Target, the ferrous iron transporter FeoA-like domain-containing protein from Desulfobacterales: MNTKALTQLASGTNSRIVRIRGGHHFLSRVTSIGFTIGTPVLVLQNYRRLPLLVYLRDTQVAIDRREAEKIYVDET

Starting nanobody (VHH): QVQLVESGGGLAQAGGSLRLSCAASGRLDSLLFIAWFRQPPGKEREFVAAGVWKVDSTYYADSVKGRFTISRDNAKNTVYLQMNSLKPEDTAVYYCAASLGGSARNPKSYDYWGQGTQVTVSS

Modelled complex:
């Protein structure tokens, strides 16, 4: 099993969400944006010290690194 | 189910320019990346540039940044590689490739490949 935090994927890497860690408030918010188990996520830009830019559900979403660290993916 | 046909290769002098074209046809709706790779004489195939099929994100090898530009004409399903400030080191067979997944820079992620077009840059 090669599960990684979303922040560990290089720019231009395709993946799928397999686990999200956090409290109820965090889970509710990121799920409402579209981060749910099984969702394909493409990391568009991952530059140090900047929010991650990802593509999911036909839209581009910026997510801060502290939040992205709690989202776990498998590369696909 | 995806066919890729390169064109535009040829001979250029150092400092010159060439534009490569890659015409894509078939089932394009599932593409993730479309990219250019090259194989210099006696060397392994290496990444040059990639674009994300659905959005305007692009990636470049460090050796070509600022000199090469990948672009796309959606009406023609054609991807271009504009190569400026050519160097003898750019001499290679250039391949267009398309992926359904994986990583943009990794040739193993690419499912469909064109036949290749030769680019030769003389000093």
């Amino acid at each position: 099993m090669n599960t990684k935090a979303l922040t560990q994927l290089a720019s231009g890497t395709n993946s799928r969400i397999v686990r999200i860690r956090g409290g109820h408030h965090f889970l509710s918010r990121v799920t409402s944006i579209g981060f749910t188990i099984g969702t394909p996520v493409l990391v568009l830009q991952n530059y140090r010290r900047l929010p991650l830019l990802v593509y999911l559900r036909d839209t581009q979403v910026a997510i801060d690194r502290r939040e992205a660290e709690k989202i776990y993916v498998d590369e696909t | 189910q995806v066919q890729l046909v390169e064109s535009g290769g040829g001979l250029a002098q150092a400092g010159g320019s060439l534009r490569l074209s890659c015409a894509a046809s078939g089932r394009l709706d599932s593409l993730l990346f479309i990219a250019w790779f090259r194989q210099p004489p006696g060397k392994e195939r290496e990444f040059v540039a990639a674009g994300v099929w659905k959005v305007d994100s692009t990636y470049y090898a460090d050796s070509v940044k600022g000199r090469f530009t990948i672009s796309r004409d959606n009406a023609k399903n054609t991807v271009y590689l504009q190569m400026n400030s050519l160097k003898p080191e750019d001499t290679a067979v250039y391949y267009c490739a398309a992926s359904l997944g994986g990583s943009a820079r990794n040739p193993k992620s690419y499912d469909y490949w064109g036949q290749g077009t030769q680019v030769t840059v003389s000093s």

The site lay mostly on the target's strands, taking in Gly12 to Asn14, Leu42 to Gln45, Leu53, Tyr55 and Gln60, with Ala10, Ser11 and Thr76 in adjoining loops. The nanobody reached it with all three CDRs. Numbering here is sequential along each chain and follows no antibody scheme. All structures and binding outcomes are computed predictions, with no measured affinities behind them.

Each step edited the incumbent, meaning the best design so far, and was compared with it. Edited residues always belong to the nanobody, and the residues they touch belong to the target.

The first step put leucine in place of Phe33 in CDR1, along with serine in place of Gly102 and histidine in place of Ser103 in CDR3. Phe33 had rested against the target's Gly12 and Leu42, Gly102 had hydrogen-bonded backbone to backbone with Asn14 and Thr76, and Ser103 had grazed Gly12, Thr13 and Glu75. The combination was predicted to be very harmful, and the starting design stayed. The variant could not be docked reliably. Losing an aromatic ring or crowding CDR3 could explain that, but the edits could not be judged separately.

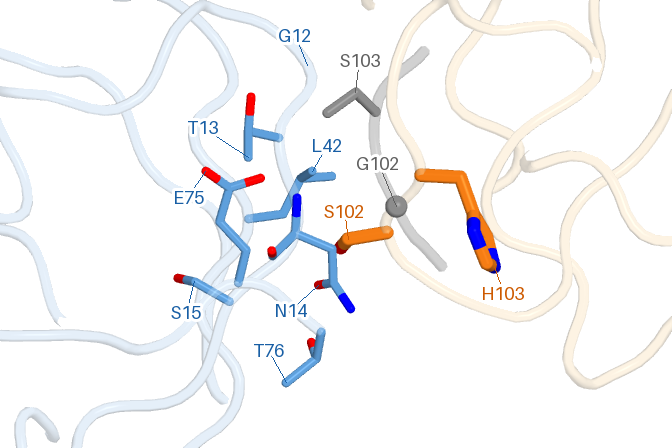
Serine in place of Gly102 and histidine in place of Ser103 near the target's Gly12, Thr13, Asn14 and Thr76, with old side chains gray, new ones orange and target residues blue. In every panel, a dashed line is a polar contact in that particular model; the text goes by what most predictions agree on, which may be fewer bonds.

Next came methionine in place of Ala104, a CDR3 residue that lay against the target's Gly12 and shared a backbone hydrogen bond with it. This was predicted to weaken binding sharply and was dropped. No convincing complex emerged. Backbone pairing draws two chains close together, so there was probably little room for a long side chain.

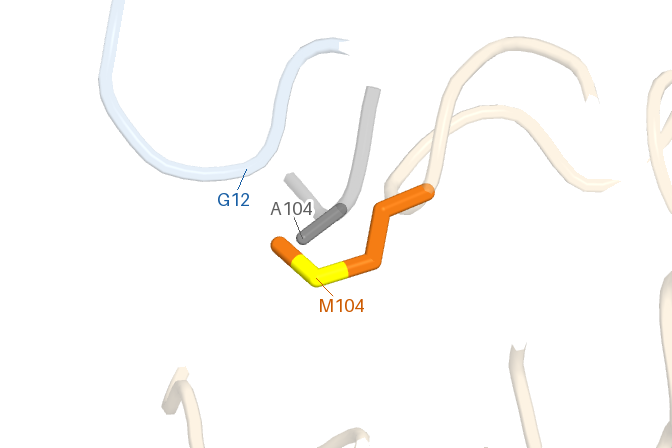
Methionine in place of Ala104, with the target's Gly12.

The third step tried tyrosine in place of Gly102, whose backbone bonded to the target's Asn14 and Thr76. It was predicted to be severely harmful, leaving the incumbent unchanged. The model found no dependable binding position. Glycine permits close approaches and backbone angles that other residues resist, and the loop may have needed either property here.

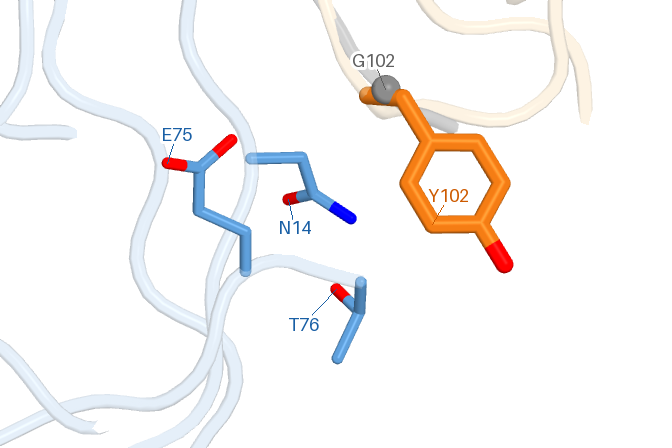
Tyrosine in place of Gly102, beside the target's Asn14, Glu75 and Thr76.

Valine then went in place of Ser103, which had only brushed the target's Gly12, Thr13 and Glu75. Binding was predicted to weaken greatly, so serine stayed. The variant's placement was uncertain, and such light original contacts do not explain the size of the effect. Valine branches right beside the backbone and has no polar group, which may have suited neither the loop's shape nor its polar surroundings.

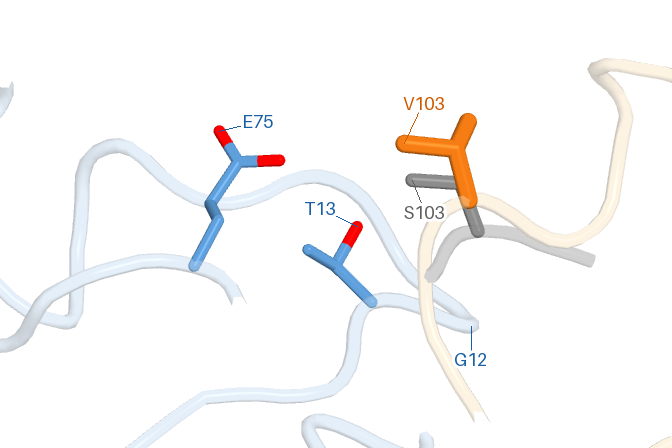
Valine in place of Ser103, near the target's Gly12, Thr13 and Glu75.

Step five put phenylalanine in place of Ser57, a CDR2 residue just within reach of the target's Leu44. The edit was predicted to strengthen binding, and this variant became the incumbent. The ring settled against Leu44, Gln45 and Leu53, although the nanobody's Val55 lost touch with Gln60. The gain probably came from covering leucine surface that serine was too short and polar to bury.

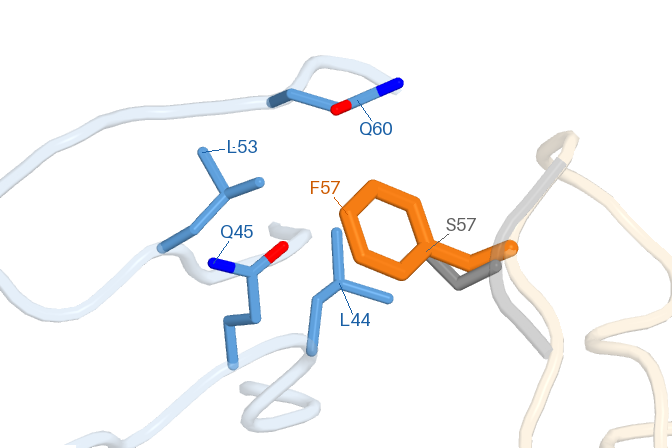
Phenylalanine in place of Ser57, with the target's Leu44, Gln45, Leu53 and Gln60.

With Phe57 carried forward, valine was tried in place of Ala104, still backbone-bonded to the target's Gly12. The step was predicted to be highly harmful and was discarded. No trustworthy arrangement of the two proteins came out. Together with the methionine result, this suggested a tight space where even a compact branched side chain was too much.

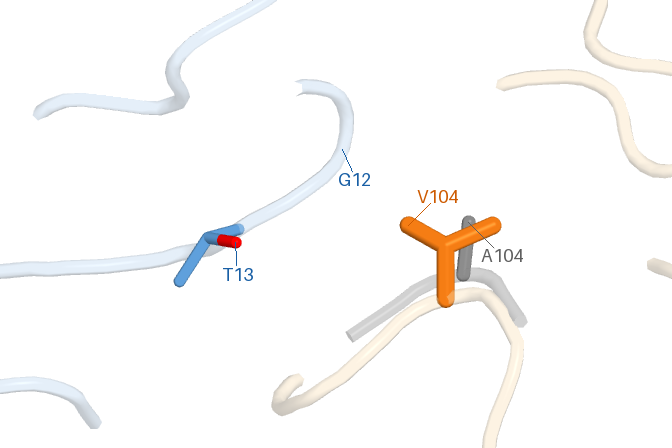
Valine in place of Ala104, beside the target's Gly12 and Thr13.

The seventh step placed isoleucine where Val52 had sat in CDR2, against the target's Leu42. It was predicted to weaken binding by a wide margin, so valine was kept. Isoleucine still met Leu42, but the nanobody's Lys54 came away from the target's Tyr55. The extra carbon may have nudged CDR2 out of register, though the contacts alone hardly account for so large a loss.

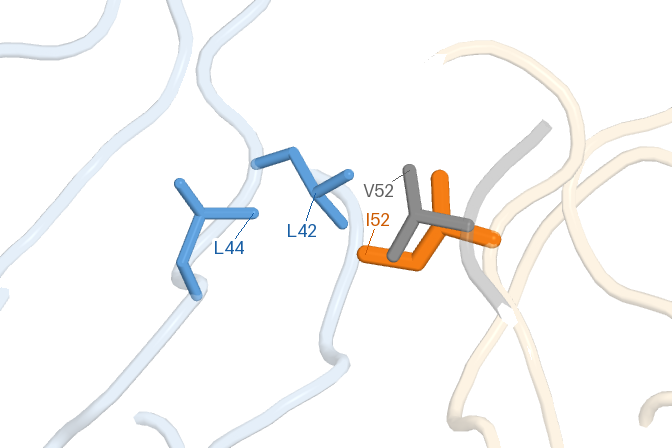
Isoleucine in place of Val52, with the target's Leu42 and Leu44.

Step eight combined phenylalanine in place of Leu32 in CDR1, phenylalanine in place of Tyr59 in CDR2 and leucine in place of Gly101 in CDR3. Leu32 had leaned on the target's Asn14, and Gly101 had skimmed Asn14 and Thr76. Tyr59 had lain against Ser11, Gly12 and Leu44 while hydrogen-bonding to the Leu44 backbone. The set was predicted to be harmful, and the incumbent held.

The nanobody had shifted on the target. Phe32 now met Pro51, Leu53 and Ala62, Phe59 met Gln60, and Leu101 met Pro51 and Ala62 through Asp64. Meanwhile the nanobody's Phe33 left Gly12, its Val52 left Leu42, and its Lys54 left Tyr55. Added hydrophobic bulk and the missing tyrosine hydroxyl may together have favored this different fit, but no single edit could be blamed.

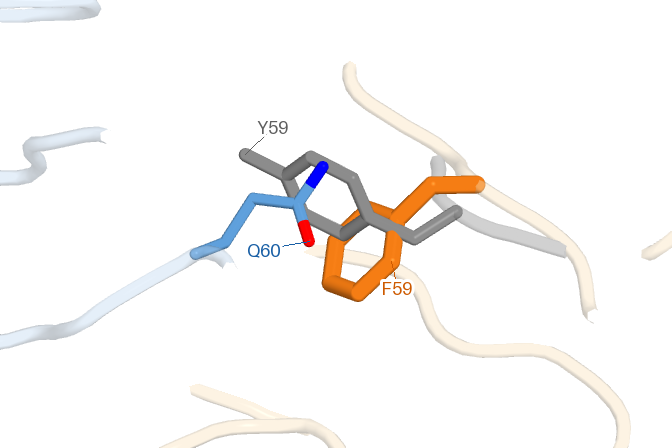
Phenylalanine in place of Tyr59, with the target's Gln60.

Tyrosine in place of Gly102 returned in step nine, now alongside Phe57, with the glycine still paired to the backbone of the target's Asn14 and Thr76. Once more it was predicted to be very harmful and was set aside. The complex again lacked a credible geometry, so better packing in CDR2 apparently could not offset a disturbance here.

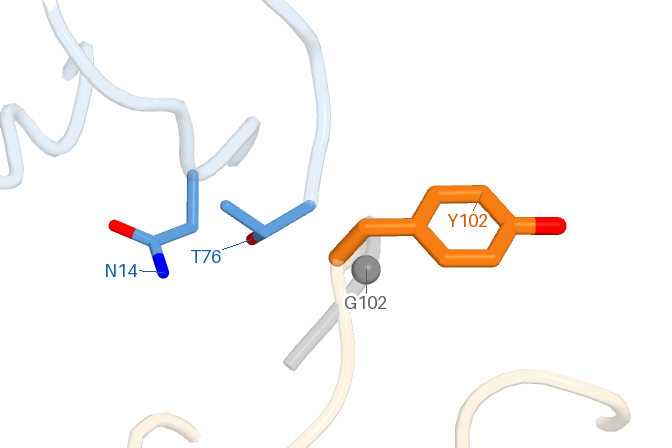
Tyrosine in place of Gly102, next to the target's Asn14 and Thr76.

The tenth step brought isoleucine in place of Leu32, aspartate in place of Phe57 and glycine in place of Ala104. The old residues had, respectively, touched the target's Asn14, covered Leu44, Gln45 and Leu53, and bonded to the Gly12 backbone. Together the edits were predicted to weaken binding heavily, and none was kept. The nanobody found no clear seat on the target. A charge facing leucines and a floppier CDR3 were both plausible causes, but this step could not separate the effects.

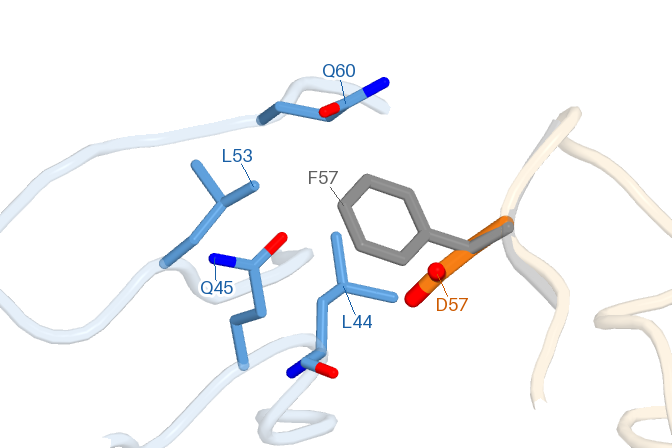
Aspartate in place of Phe57, near the target's Leu44, Gln45, Leu53 and Gln60.

Threonine was then tried in place of Tyr59, which spanned the target's Ser11, Gly12 and Leu44 and bonded to the Leu44 backbone. This was predicted to do great harm, so tyrosine remained. The docking was unreliable. Threonine also carries a hydroxyl, but on a side chain probably too short to reach the same partner or fill the ring's space.

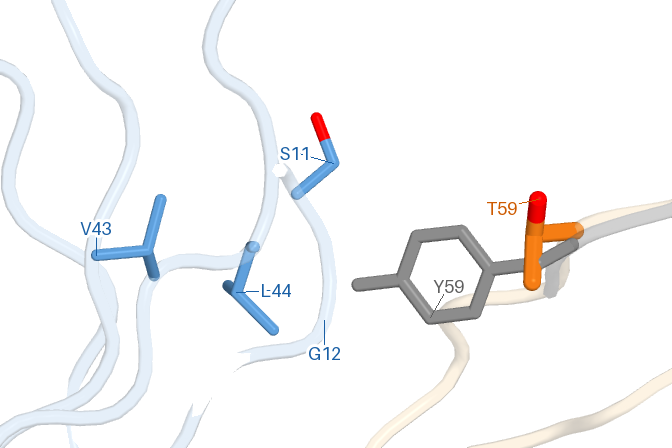
Threonine in place of Tyr59, with the target's Ser11, Gly12, Val43 and Leu44.

Step twelve joined tyrosine in place of Phe57, leucine in place of Tyr59 and threonine in place of Ser103. Phe57 had covered the target's Leu44, Gln45 and Leu53, Tyr59 had supplied its ring packing and its bond to Leu44, and Ser103 had lightly met Gly12, Thr13 and Glu75. Binding was predicted to be much weaker, and the incumbent stood. No well-defined complex was obtained. The edits removed the tyrosine at 59, added a hydroxyl near leucines and introduced a valine-like branch at 103, any of which might have contributed.

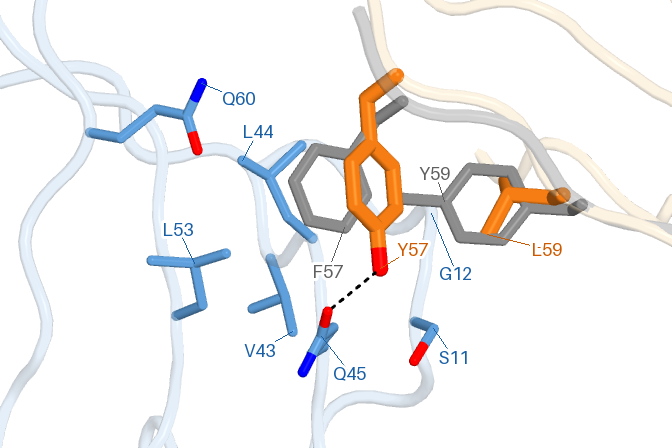
Tyrosine in place of Phe57 and leucine in place of Tyr59, with the target's Ser11, Gly12, Leu44, Gln45 and Leu53.

In step thirteen, threonine went in place of Phe33, whose ring lay over the target's Gly12 and Leu42. The edit was predicted to be strongly harmful and was not retained. The model could not settle on a binding mode. A glycine leaves the target's backbone exposed for a flat ring to lie on, and a small polar residue probably could not cover both that surface and Leu42.

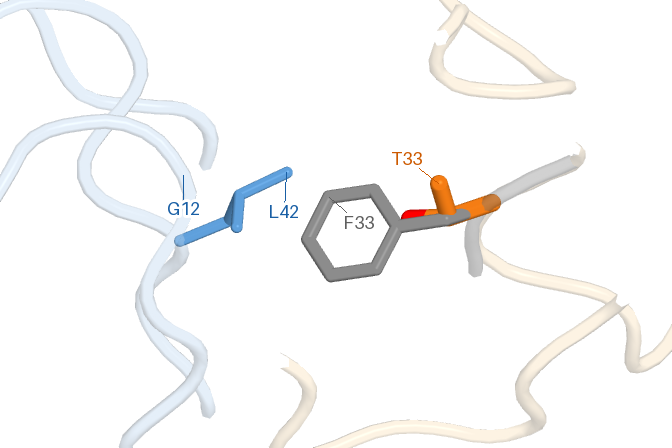
Threonine in place of Phe33, with the target's Gly12 and Leu42.

Leucine in place of Tyr59 was next tested alone, at the position that touched the target's Ser11, Gly12 and Leu44 and bonded to the Leu44 backbone. It was predicted to weaken binding, though less drastically than threonine, and was also dropped. Leucine kept only the Ser11 contact. The nanobody's Phe57 lost Leu53, while its Ala104 regained packing against Gly12. Hydrophobic bulk seemed to do part of tyrosine's job, but without its reach or hydrogen bond.

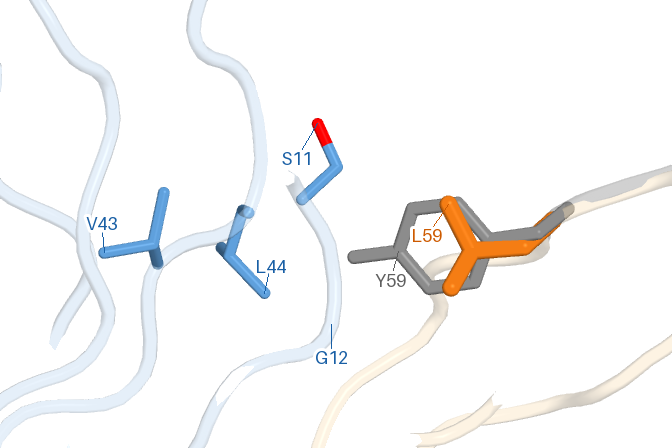
Leucine in place of Tyr59, near the target's Ser11, Gly12, Val43 and Leu44.

Step fifteen made a single edit, isoleucine in place of Leu32, which had rested on the target's Asn14. It was predicted to be helpful, giving a new incumbent with both Ile32 and Phe57. Isoleucine kept Asn14 and also reached Leu42. Elsewhere, the nanobody's Val55 recovered Gln60 and its Ala104 packed against Gly12. Since the two side chains are isomers, the benefit likely came from shape. It also suggested that the trouble in step ten had lain with the accompanying edits.

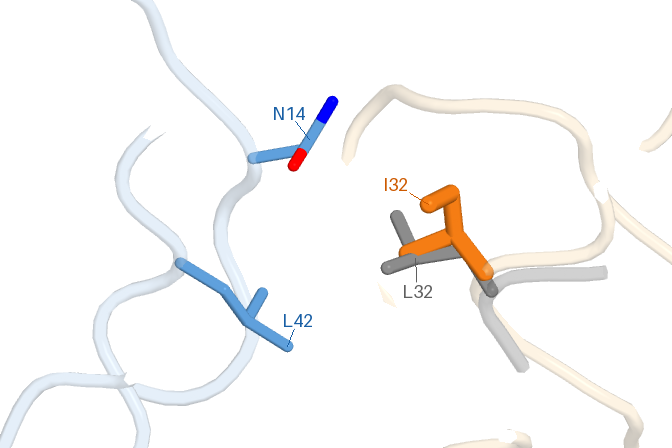
Isoleucine in place of Leu32, with the target's Asn14 and Leu42.

Step sixteen put isoleucine in place of Val55 in CDR2, asparagine in place of Ser103 and glutamine in place of Asp111 in CDR3. Val55 had touched the target's Leu44, Tyr55 and Gln60, Ser103 had grazed Gly12, Thr13 and Glu75, and Asp111 had no lasting partner. The combination was predicted to strengthen binding and became the incumbent.

Ile55 kept valine's partners, and Gln111 likewise made no persistent contact. Asn103 hydrogen-bonded to Thr13 and to the backbone of Ser11 and Gly12, while packing was lost between Ile32 and the target's Leu42 and between Ala104 and its Gly12. An amide can both donate and accept hydrogen bonds, making it a natural match for exposed backbone. That was an appealing explanation, but none of these edits was tested alone.

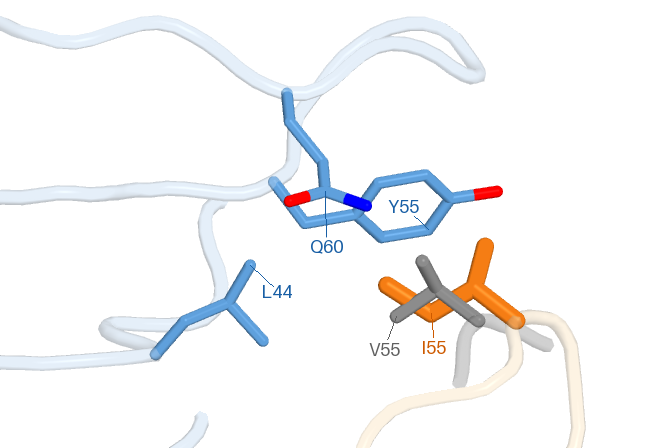
Isoleucine in place of Val55, with the target's Leu44, Tyr55 and Gln60.

That variant was the best overall, carrying Ile32, Ile55, Phe57, Asn103 and Gln111. It was predicted to bind far better than the starting design, with a confidently modelled interface.

Final nanobody: QVQLVESGGGLAQAGGSLRLSCAASGRLDSLIFIAWFRQPPGKEREFVAAGVWKIDFTYYADSVKGRFTISRDNAKNTVYLQMNSLKPEDTAVYYCAASLGGNARNPKSYQYWGQGTQVTVSS

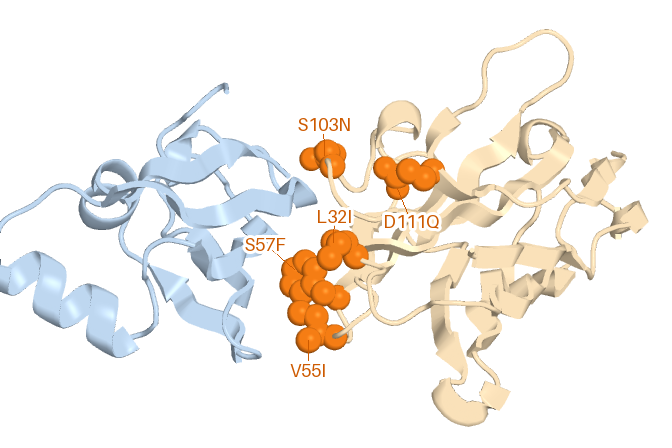
The whole final complex, with the target pale blue, the nanobody pale orange and the side chains that differ from the start as orange spheres.

For this target, the predictions favored hydrophobic cover over the leucines and close hydrogen bonding along Ser11 to Asn14. The cover came from the nanobody's Phe33 over Gly12 and Leu42, Val52 against Leu42, a branched aliphatic residue at 55 against Leu44, Tyr55 and Gln60, and Phe57 over Leu44, Gln45 and Leu53. Isoleucine was preferred to leucine at 32, beside the target's Asn14. Position 59 did best with tyrosine, which offered both a ring and a bond to the Leu44 backbone.

In CDR3, the predictions favored very small residues, Gly102 and Ala104, where the backbones paired, with a polar side chain between them, asparagine in the best design. They argued against bulk at 102 or 104, valine at 103, even one extra carbon at 52, and smaller non-aromatic replacements for the rings at 33 and 59.